Scientist: The surface this binder covers is mostly beta strand, with a few flanking loops, on a siderophore-interacting protein from a Chloroflexota bacterium.

The target sequence is: MMVPEPRSLQLTVGHVHDLTPRMREISLVVPAPGQFAYLPGQDVSLGFTALDGTAVRRRYSIRRFSSERGLLDIDVVMHGDGPGMRWAQNVSEGMPIEAIAPRGKITLAEGAAWHLFAGDATAVPAAFAMMEAVPEGMPAFGFFLVDDANERQLLEANGNRRTIQWRYQSVEADPGAALAAAIGGTSLPPTAGQAYLAGEVGLVSALKAGLLLRGWTGDRIAAKAYWNRGRANAGHGEPEQKAS

The starting design, a 63-residue minibinder, is: MYINVYYLSEDRVLVVLFDKPPDDPRYRIVKAGVLSGDADEAVEAVRELAEELGIPIEVFEYR

Predicted structure:
């Protein structure tokens, strides 16, 4: 499948609303929506000015796009203290934002008989976008680690075989192990599937290692570290989706 | 000048004014603003003004 090429866009904030206490959906109006194309799993790169005046970019997964309404939705995890978090805390309708979109290479793999998505809250928007795009009748499984039960979200996927399991930081002594155990305890199809792992670097590494131990090959695992827990006091403070 | 109008809710619309057609990659946003009140009435008022000024307008769906 041909991946759409990125474009520079000047977007404007439309809707802002909270999906959960820690997840904010921001709708961005698109100037020529009929010319915008993306694949589920791709993201948008937003341009910010840091407190010290430097230009900083942060990537956010595209949750949804409607050419009819002219809206591109992103879901932002409200954590940290970086420029993206400050923007998301202070957005209002009509505010401009510069973007490069669509970006990202991790999309639904062709030829997989079923799909597995796992990670923390930062993985949910892309995973949900991709799970909605899985063909009817094809199995898709989600395993997500979030702060607590108030962070759960419903995925509306009519007629599709979707299984989503949530684990909670608030009740787990070892949350990453609990998420890995949820995967290991699930009856997965015996055919070859594709896994998509995303979130905090330690979590992603542990989930990948667990799949490899269970006989998955590396070519069936798409893994992306979005942020690092140990960098909470770093200069930028926000997860990055690419190496610098 | 070119105008796009986006519904935000039943009683709010976002109006964006461009110096070039929005599908021209060199466009600039000249102004953006929110109109409050009945959204359908606001859209029709913007359509009428755009016609009077000879400015192309596109209105996007509410739902």
């Amino acid at each position: 499948m041909m991946v759409p090429e990125p474009r520079s866009l000047q977007l404007t904030v439309g809707h802002v609303h909270d999906l959960t206490p820690r997840m904010r959906e921001i709708s961005l109006v698109v100037p020529a929506p009929g010319q915008f194309a993306y694949l589920p799993g791709q993201d948008v790169s937003l341009g910010f000015t840091a407190l010290d005046g430097t230009a900083v970019r942060r990537r956010y997964s595209i949750r949804r796009f409607s050419s009819e309404r002219g809206l591109l939705d992103i879901d932002v995890v409200m954590h940290g203290d970086g420029p993206g978090m400050r923007w998301a805390q202070n957005v209002s309708e009509g505010m401009p934002i510069e973007a490069i979109a669509p970006r990202g290479k991790i999309t639904l793999a062709e030829g997989a008989a079923w799909h597995l998505f796992a990670g923390d809250a930062t993985a949910v928007p892309a995973a949900f976008a991709m799970m909605e795009a899985v063909p009817e009748g094809m199995p898709a499984f989600g395993f997500f680690l979030v702060d607590d039960a108030n962070e759960r979200q419903l995925l509306e996927a009519n007629g599709n075989r979707r299984t989503i399991q949530w684990r909670y930081q608030s009740v787990e002594a070892d949350p990453g192990a609990a998420l890995a155990a949820a995967i290991g305890g699930t009856s997965l199809p015996p055919t070859a599937g594709q896994a998509y792992l995303a979130g905090e670097v330690g979590l992603v590494s542990a989930l990948k290692a667990g799949l490899l131990l269970r006989g998955w090959t590396g070519d069936r695992i798409a893994a992306k570290a979005y942020w690092n827990r140990g960098r909470a006091n770093a200069g930028h403070g926000e997860p990055e989706q690419k190496a610098s | 000048m070119y105008i796009n109008v986006y519904y935000l809710s039943e009683d709010r619309v976002l109006v964006v004014l461009f110096d070039k057609p929005p599908d021209d990659p060199r466009y600039r946003i000249v102004k953006a603003g929110v109109l409050s009140g009945d959204a359908d009435e606001a859209v029709e008022a913007v359509r009428e003004l755009a016609e009077e000024l000879g400015i192309p307008i596109e209105v996007f769906e509410y739902r």

How do they meet?

Colleague: The binder's strands lie over the target's T12, G14, V29 and P31, with target residues Q10, E68, R69 and E93 around the edges. Every structure and change in binding here is computed, not measured. Each mutation is made on the working design, meaning the best so far.

Scientist: In the binder's first strand, N4 hydrogen-bonds to the backbone of target P31. Is N4S an upgrade?

Colleague: No, it is predicted to be a large downgrade. The variant has no reliable placement on the target. Serine may be too short to reach P31 or fill the space beside it.

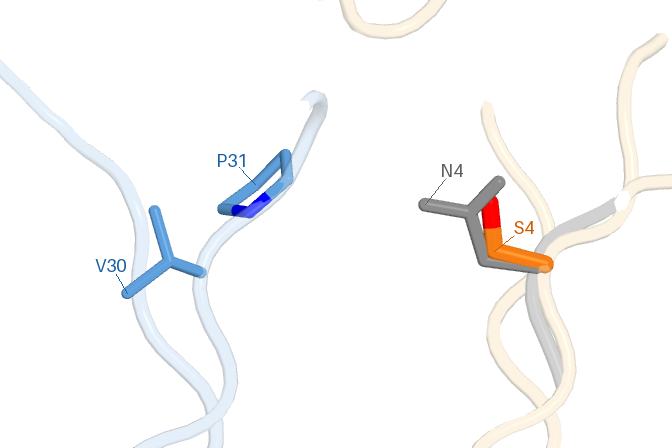
N4S near target V30 and P31, with the old side chain gray, the new one orange and target residues blue. Dashes in these pictures mark polar contacts in a single prediction; the text goes by what most predictions agree on, which may be fewer bonds.

Scientist: Binder V16, in the second strand, just grazes target T12 and V29. Would V16Q make it bind any differently?

Colleague: Yes, much more weakly in the prediction, with no convincing docked arrangement. A longer, polar side chain probably fits poorly against the nonpolar V29.

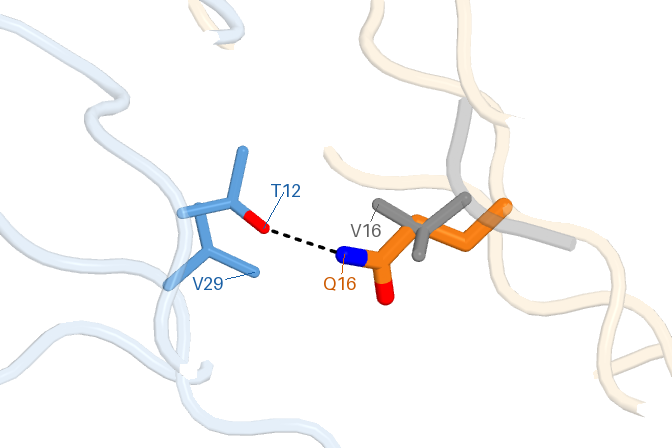
V16Q beside target T12 and V29.

Scientist: Binder L8, in the first strand, rests against target G14 and E93, and its backbone hydrogen-bonds to H15. Which binds more tightly, the L8M variant or the working design?

Colleague: The working design, as modelled. Methionine keeps the backbone bond and lies against G14 and H15, but leaves E93. Binder E61 also loses its hold on target E68. Leucine's compact branching may seat the strand better.

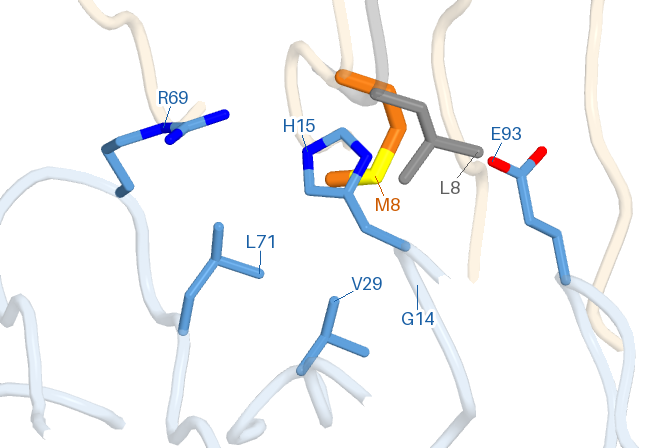
L8M among target G14, H15, V29, R69, L71 and E93.

Scientist: The binder's second-strand F18 sits against target P31. Would F18W be worth keeping?

Colleague: No, predicted binding falls sharply, and the binder's position becomes uncertain. Aromatic rings pair well with proline, but tryptophan may be too bulky here.

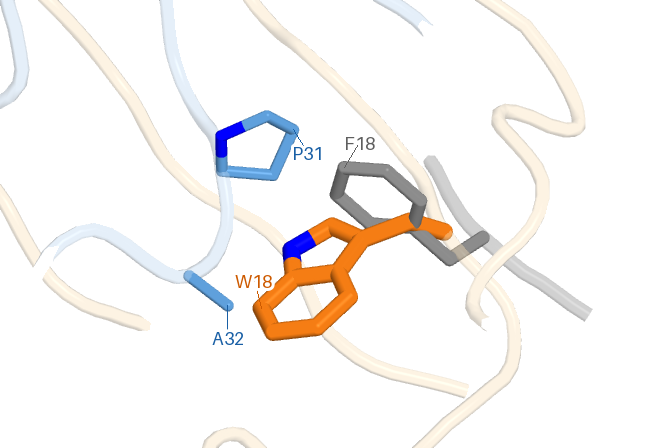
F18W beside target P31 and A32.

Scientist: D23, in a binder loop, brushes target A32 and Q35. Is D23E a help, a hindrance or neither?

Colleague: Neither, really, in the prediction. The longer glutamate reaches Q35, and binder Y6 gains contact with target V30, but these additions apparently count for little. D23 stays.

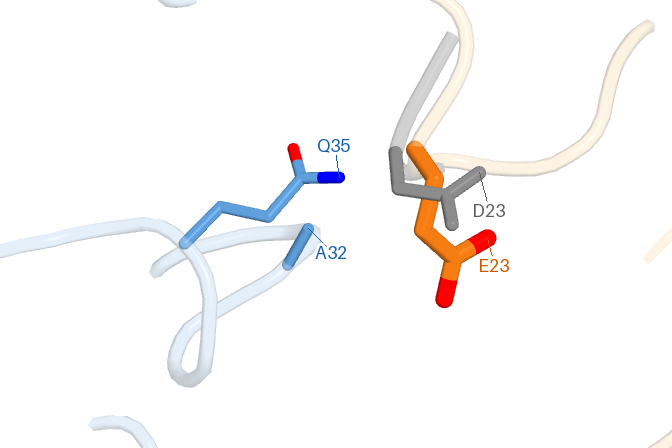
D23E near target A32 and Q35.

Scientist: Binder loop residue E61 leans on target E68, and their backbones share a hydrogen bond. Is E61Y an upgrade?

Colleague: No, a predicted downgrade. Tyrosine only skims target E68 and R69, and the backbone bond is gone. Binder Y62 gains packing against R69, which seemingly fails to compensate.

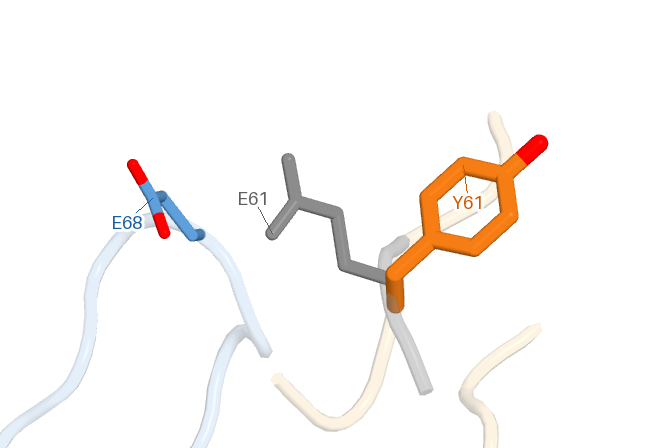
E61Y beside target E68.

Scientist: R12, in the binder's second strand, forms a salt bridge with target E93. Would R12F change binding?

Colleague: Yes, it is expected to be far weaker, and no dependable complex emerges. Phenylalanine cannot pair with the glutamate's charge, which is the likely cost.

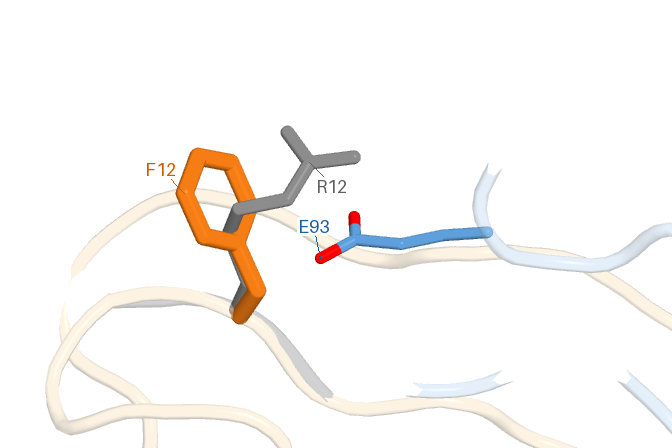
R12F near target E93, with the variant laid onto the working design's pose.

Scientist: The binder's first-strand Y6 contacts target V29 and G70 and hydrogen-bonds to the V30 backbone. Between Y6F and the working design, which binds more tightly?

Colleague: The working design, by a wide predicted margin. The variant cannot be placed with confidence. Only the hydroxyl is removed, suggesting that a polar group able to bond to target backbone matters here.

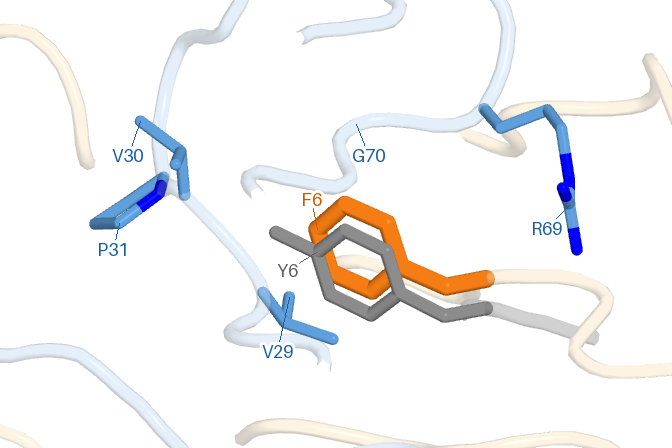
Y6F among target V29, V30, P31, R69 and G70.

Scientist: Y62, in a binder loop, makes a backbone hydrogen bond with target R69. If Y62F were adopted, would it be worth keeping?

Colleague: No, computed binding declines. Phenylalanine loses the bond and hardly meets R69. Binder E61 stops packing against target E68, though binder L8 gains target H15. The hydroxyl may help position this end of the chain.

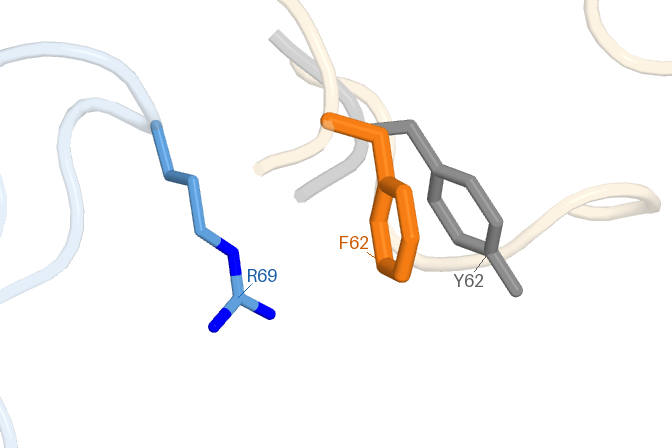
Y62F beside target R69.

Scientist: Binder L14, in the second strand, lies against target T12 and V29. What is your verdict on L14F?

Colleague: A major hindrance, by the prediction, leaving no well-defined binding mode. The ring probably needs more room than the facing strands allow.

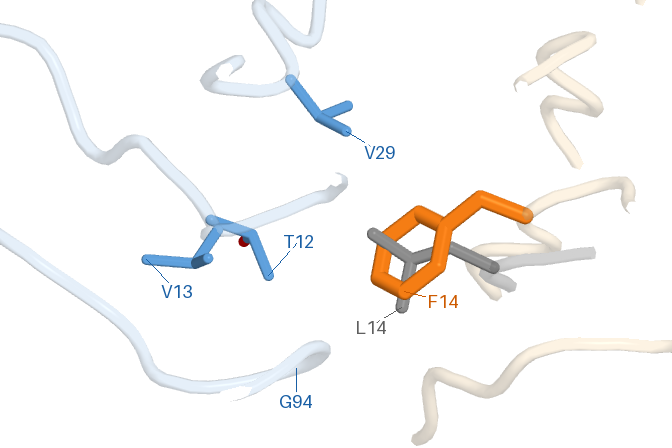
L14F with target T12, V13, V29 and G94.

Scientist: Back at binder L8, which touches target G14 and E93 and bonds to H15, is L8Y an upgrade?

Colleague: No, a steep modelled downgrade, with no trustworthy contacts to read. Together with methionine, it suggests that the site suits leucine's shape better than something longer or bulkier.

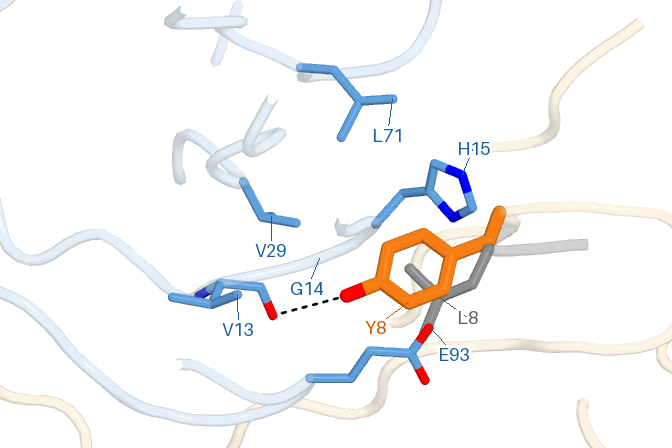
L8Y among target V13, G14, H15, V29, L71 and E93.

Scientist: Binder N4 still has its hydrogen bond to the target's P31 backbone. Would N4L leave binding any different?

Colleague: Yes, it is predicted to be stronger, and N4L joins the working design. Leucine packs against P31. Binder Y6, V16 and Y62 gain packing with target L71, T12 and R69, respectively. Y6 gives up target G70 and its V30 bond, and binder F60 leaves R69. Given serine's result, filling this space seems to matter more than keeping it polar.

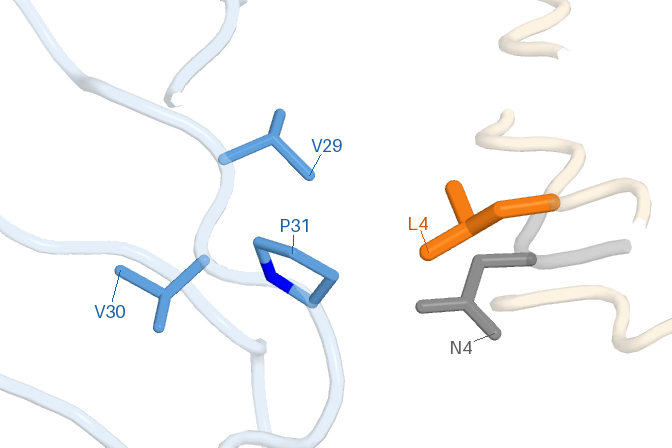
N4L beside target V29, V30 and P31.

Scientist: Binder loop residue R28 makes only glancing contact with target Q10. Which binds more tightly, R28G or the working design?

Colleague: The working design is predicted to, by far. Glycine still grazes Q10, but neighbouring binder I29 loses the backbone hydrogen bond it now makes to that residue. Glycine's flexibility may loosen the loop.

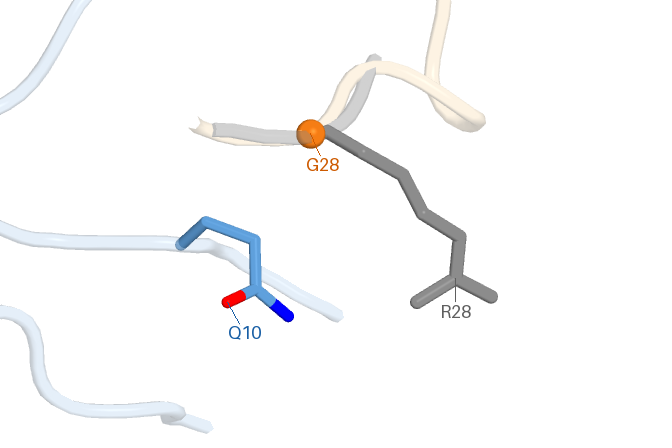
R28G near target Q10.

Scientist: Binder Y6 now rests on target V29 and L71 and hydrogen-bonds to the R69 backbone. Would Y6N be worth adopting?

Colleague: No, modelled binding drops. Asparagine keeps V29 and the hydrogen bond but loses L71, while binder L4 gains V29 and binder F60 regains R69. Although Y6F comes from an earlier design, the two together suggest that both ring and polar tip contribute.

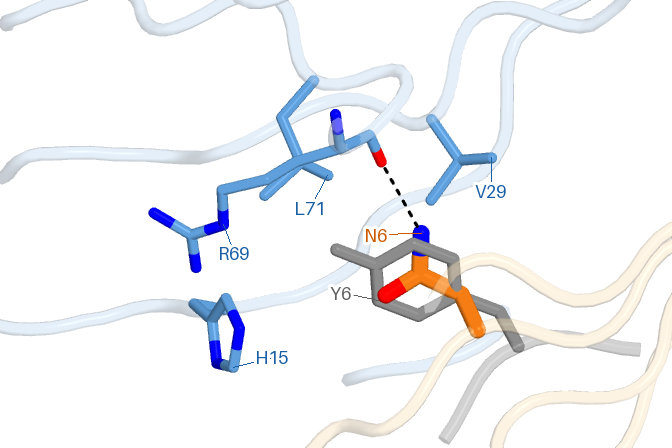
Y6N among target H15, V29, R69 and L71.

Scientist: In the current working design, binder E61 has no lasting contact with the target. Is E61K a help, a hindrance or neither?

Colleague: A predicted help, so it is carried forward with N4L. Lysine makes no consistent contact either, so contacts don't explain the gain. Positive charge, which tyrosine lacks, might suit the neighbourhood of target E68.

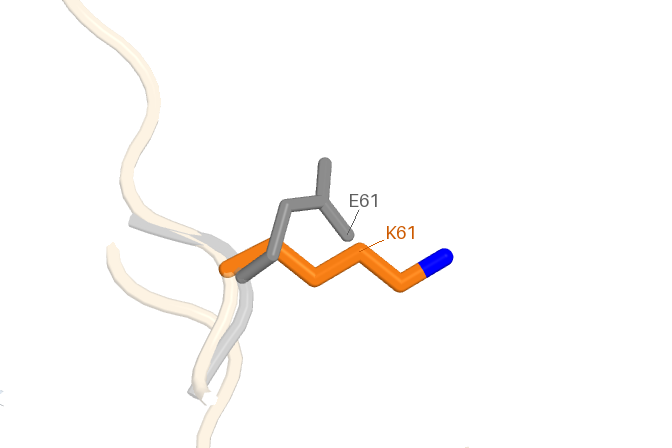
E61K, with no target residue close enough to be drawn.

Scientist: G33, in the binder's third strand, lightly touches target G94. Is G33A an upgrade?

Colleague: No, a computed downgrade. Alanine loses that touch, although binder Y62 picks up target L71. The added methyl may disturb the local backbone, but the contacts give no clear reason.

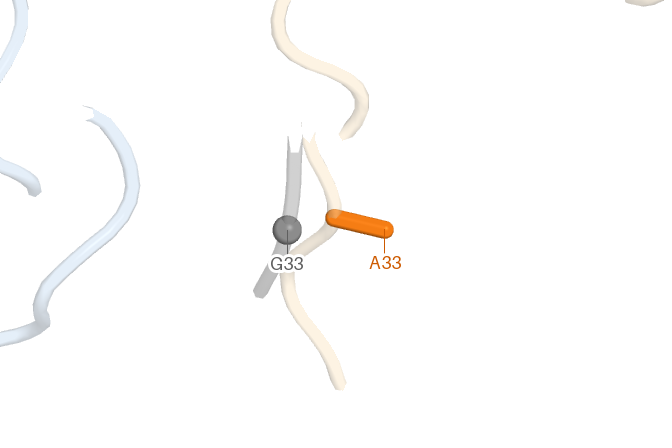
G33A, with no target residue near enough to show.

Scientist: Binder L14 still contacts target T12 and V29. Would L14V make the design bind any differently?

Colleague: Yes, more strongly in the prediction, so the working design takes L14V too. Valine keeps T12 and lets go of V29, while binder R12 adds packing against target E93. A smaller, strand-favouring residue may let the surfaces settle together, which would also explain phenylalanine's result.

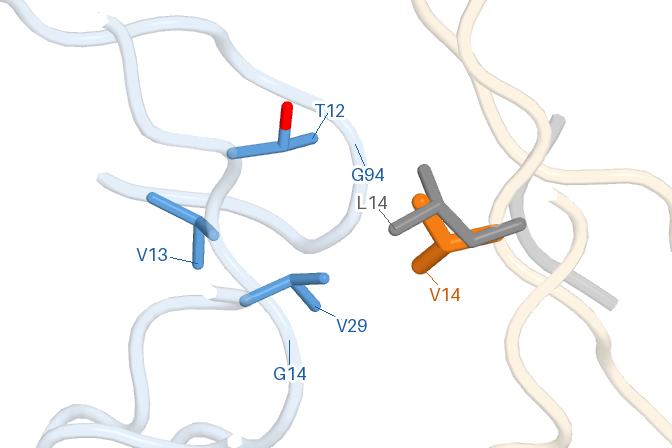
L14V with target T12, V13, G14, V29 and G94.

Scientist: Binder F18 remains against target P31. Compare F18K with the working design: which binds more tightly?

Colleague: The working design, with a large predicted lead. The variant finds no reliable seat. Lysine puts a flexible, charged chain where a flat ring meets proline. Taken with tryptophan, this points to a nonpolar ring of limited size.

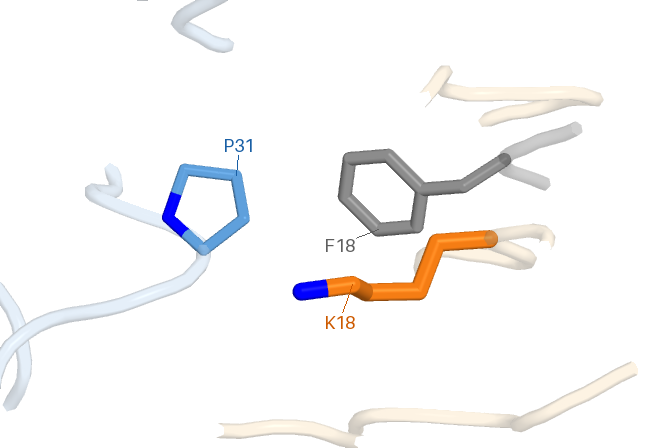
F18K beside target P31.

Scientist: Which design comes out best overall?

Colleague: The one carrying N4L, L14V and E61K. It is predicted to bind far better than the start, and its interface is modelled with confidence.

Its sequence is: MYILVYYLSEDRVVVVLFDKPPDDPRYRIVKAGVLSGDADEAVEAVRELAEELGIPIEVFKYR

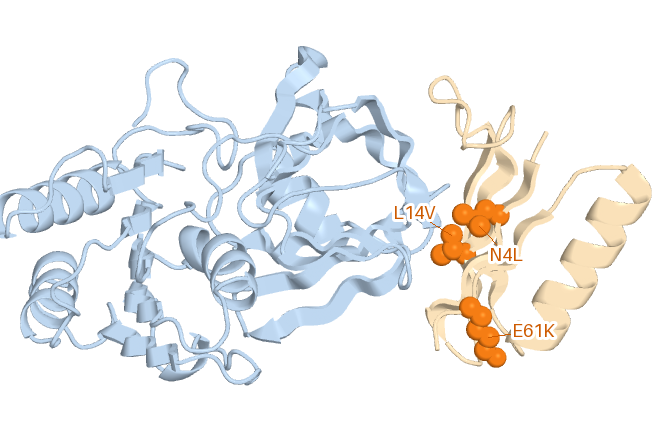
The final complex, with the target pale blue, the binder pale orange and side chains that differ from the start as orange spheres.

Scientist: So what does this target want from a binder?

Colleague: The predictions favor nonpolar side chains closely matched to the space available. Target P31 is covered by binder L4, F18, P22 and Y27, with leucine preferred at 4 and phenylalanine at 18. Over the target's strands, they favor leucine at binder position 8, valine at 14 and 16, and tyrosine at 6, which supplies both packing and a hydrogen bond.

Around the edges, they favor binder R12 paired with target E93, R28 retained in the loop along target Q10, and Y62 beside target E68 and R69. Lysine at binder position 61 and glycine at 33 are also preferred, for less clear reasons. The changes they disfavor in the binder are larger rings at 8, 14 or 18, a polar or charged chain at 16 or 18, a very short residue at 4, glycine at 28, and removal of the charge at 12 or the hydroxyl at 6 or 62.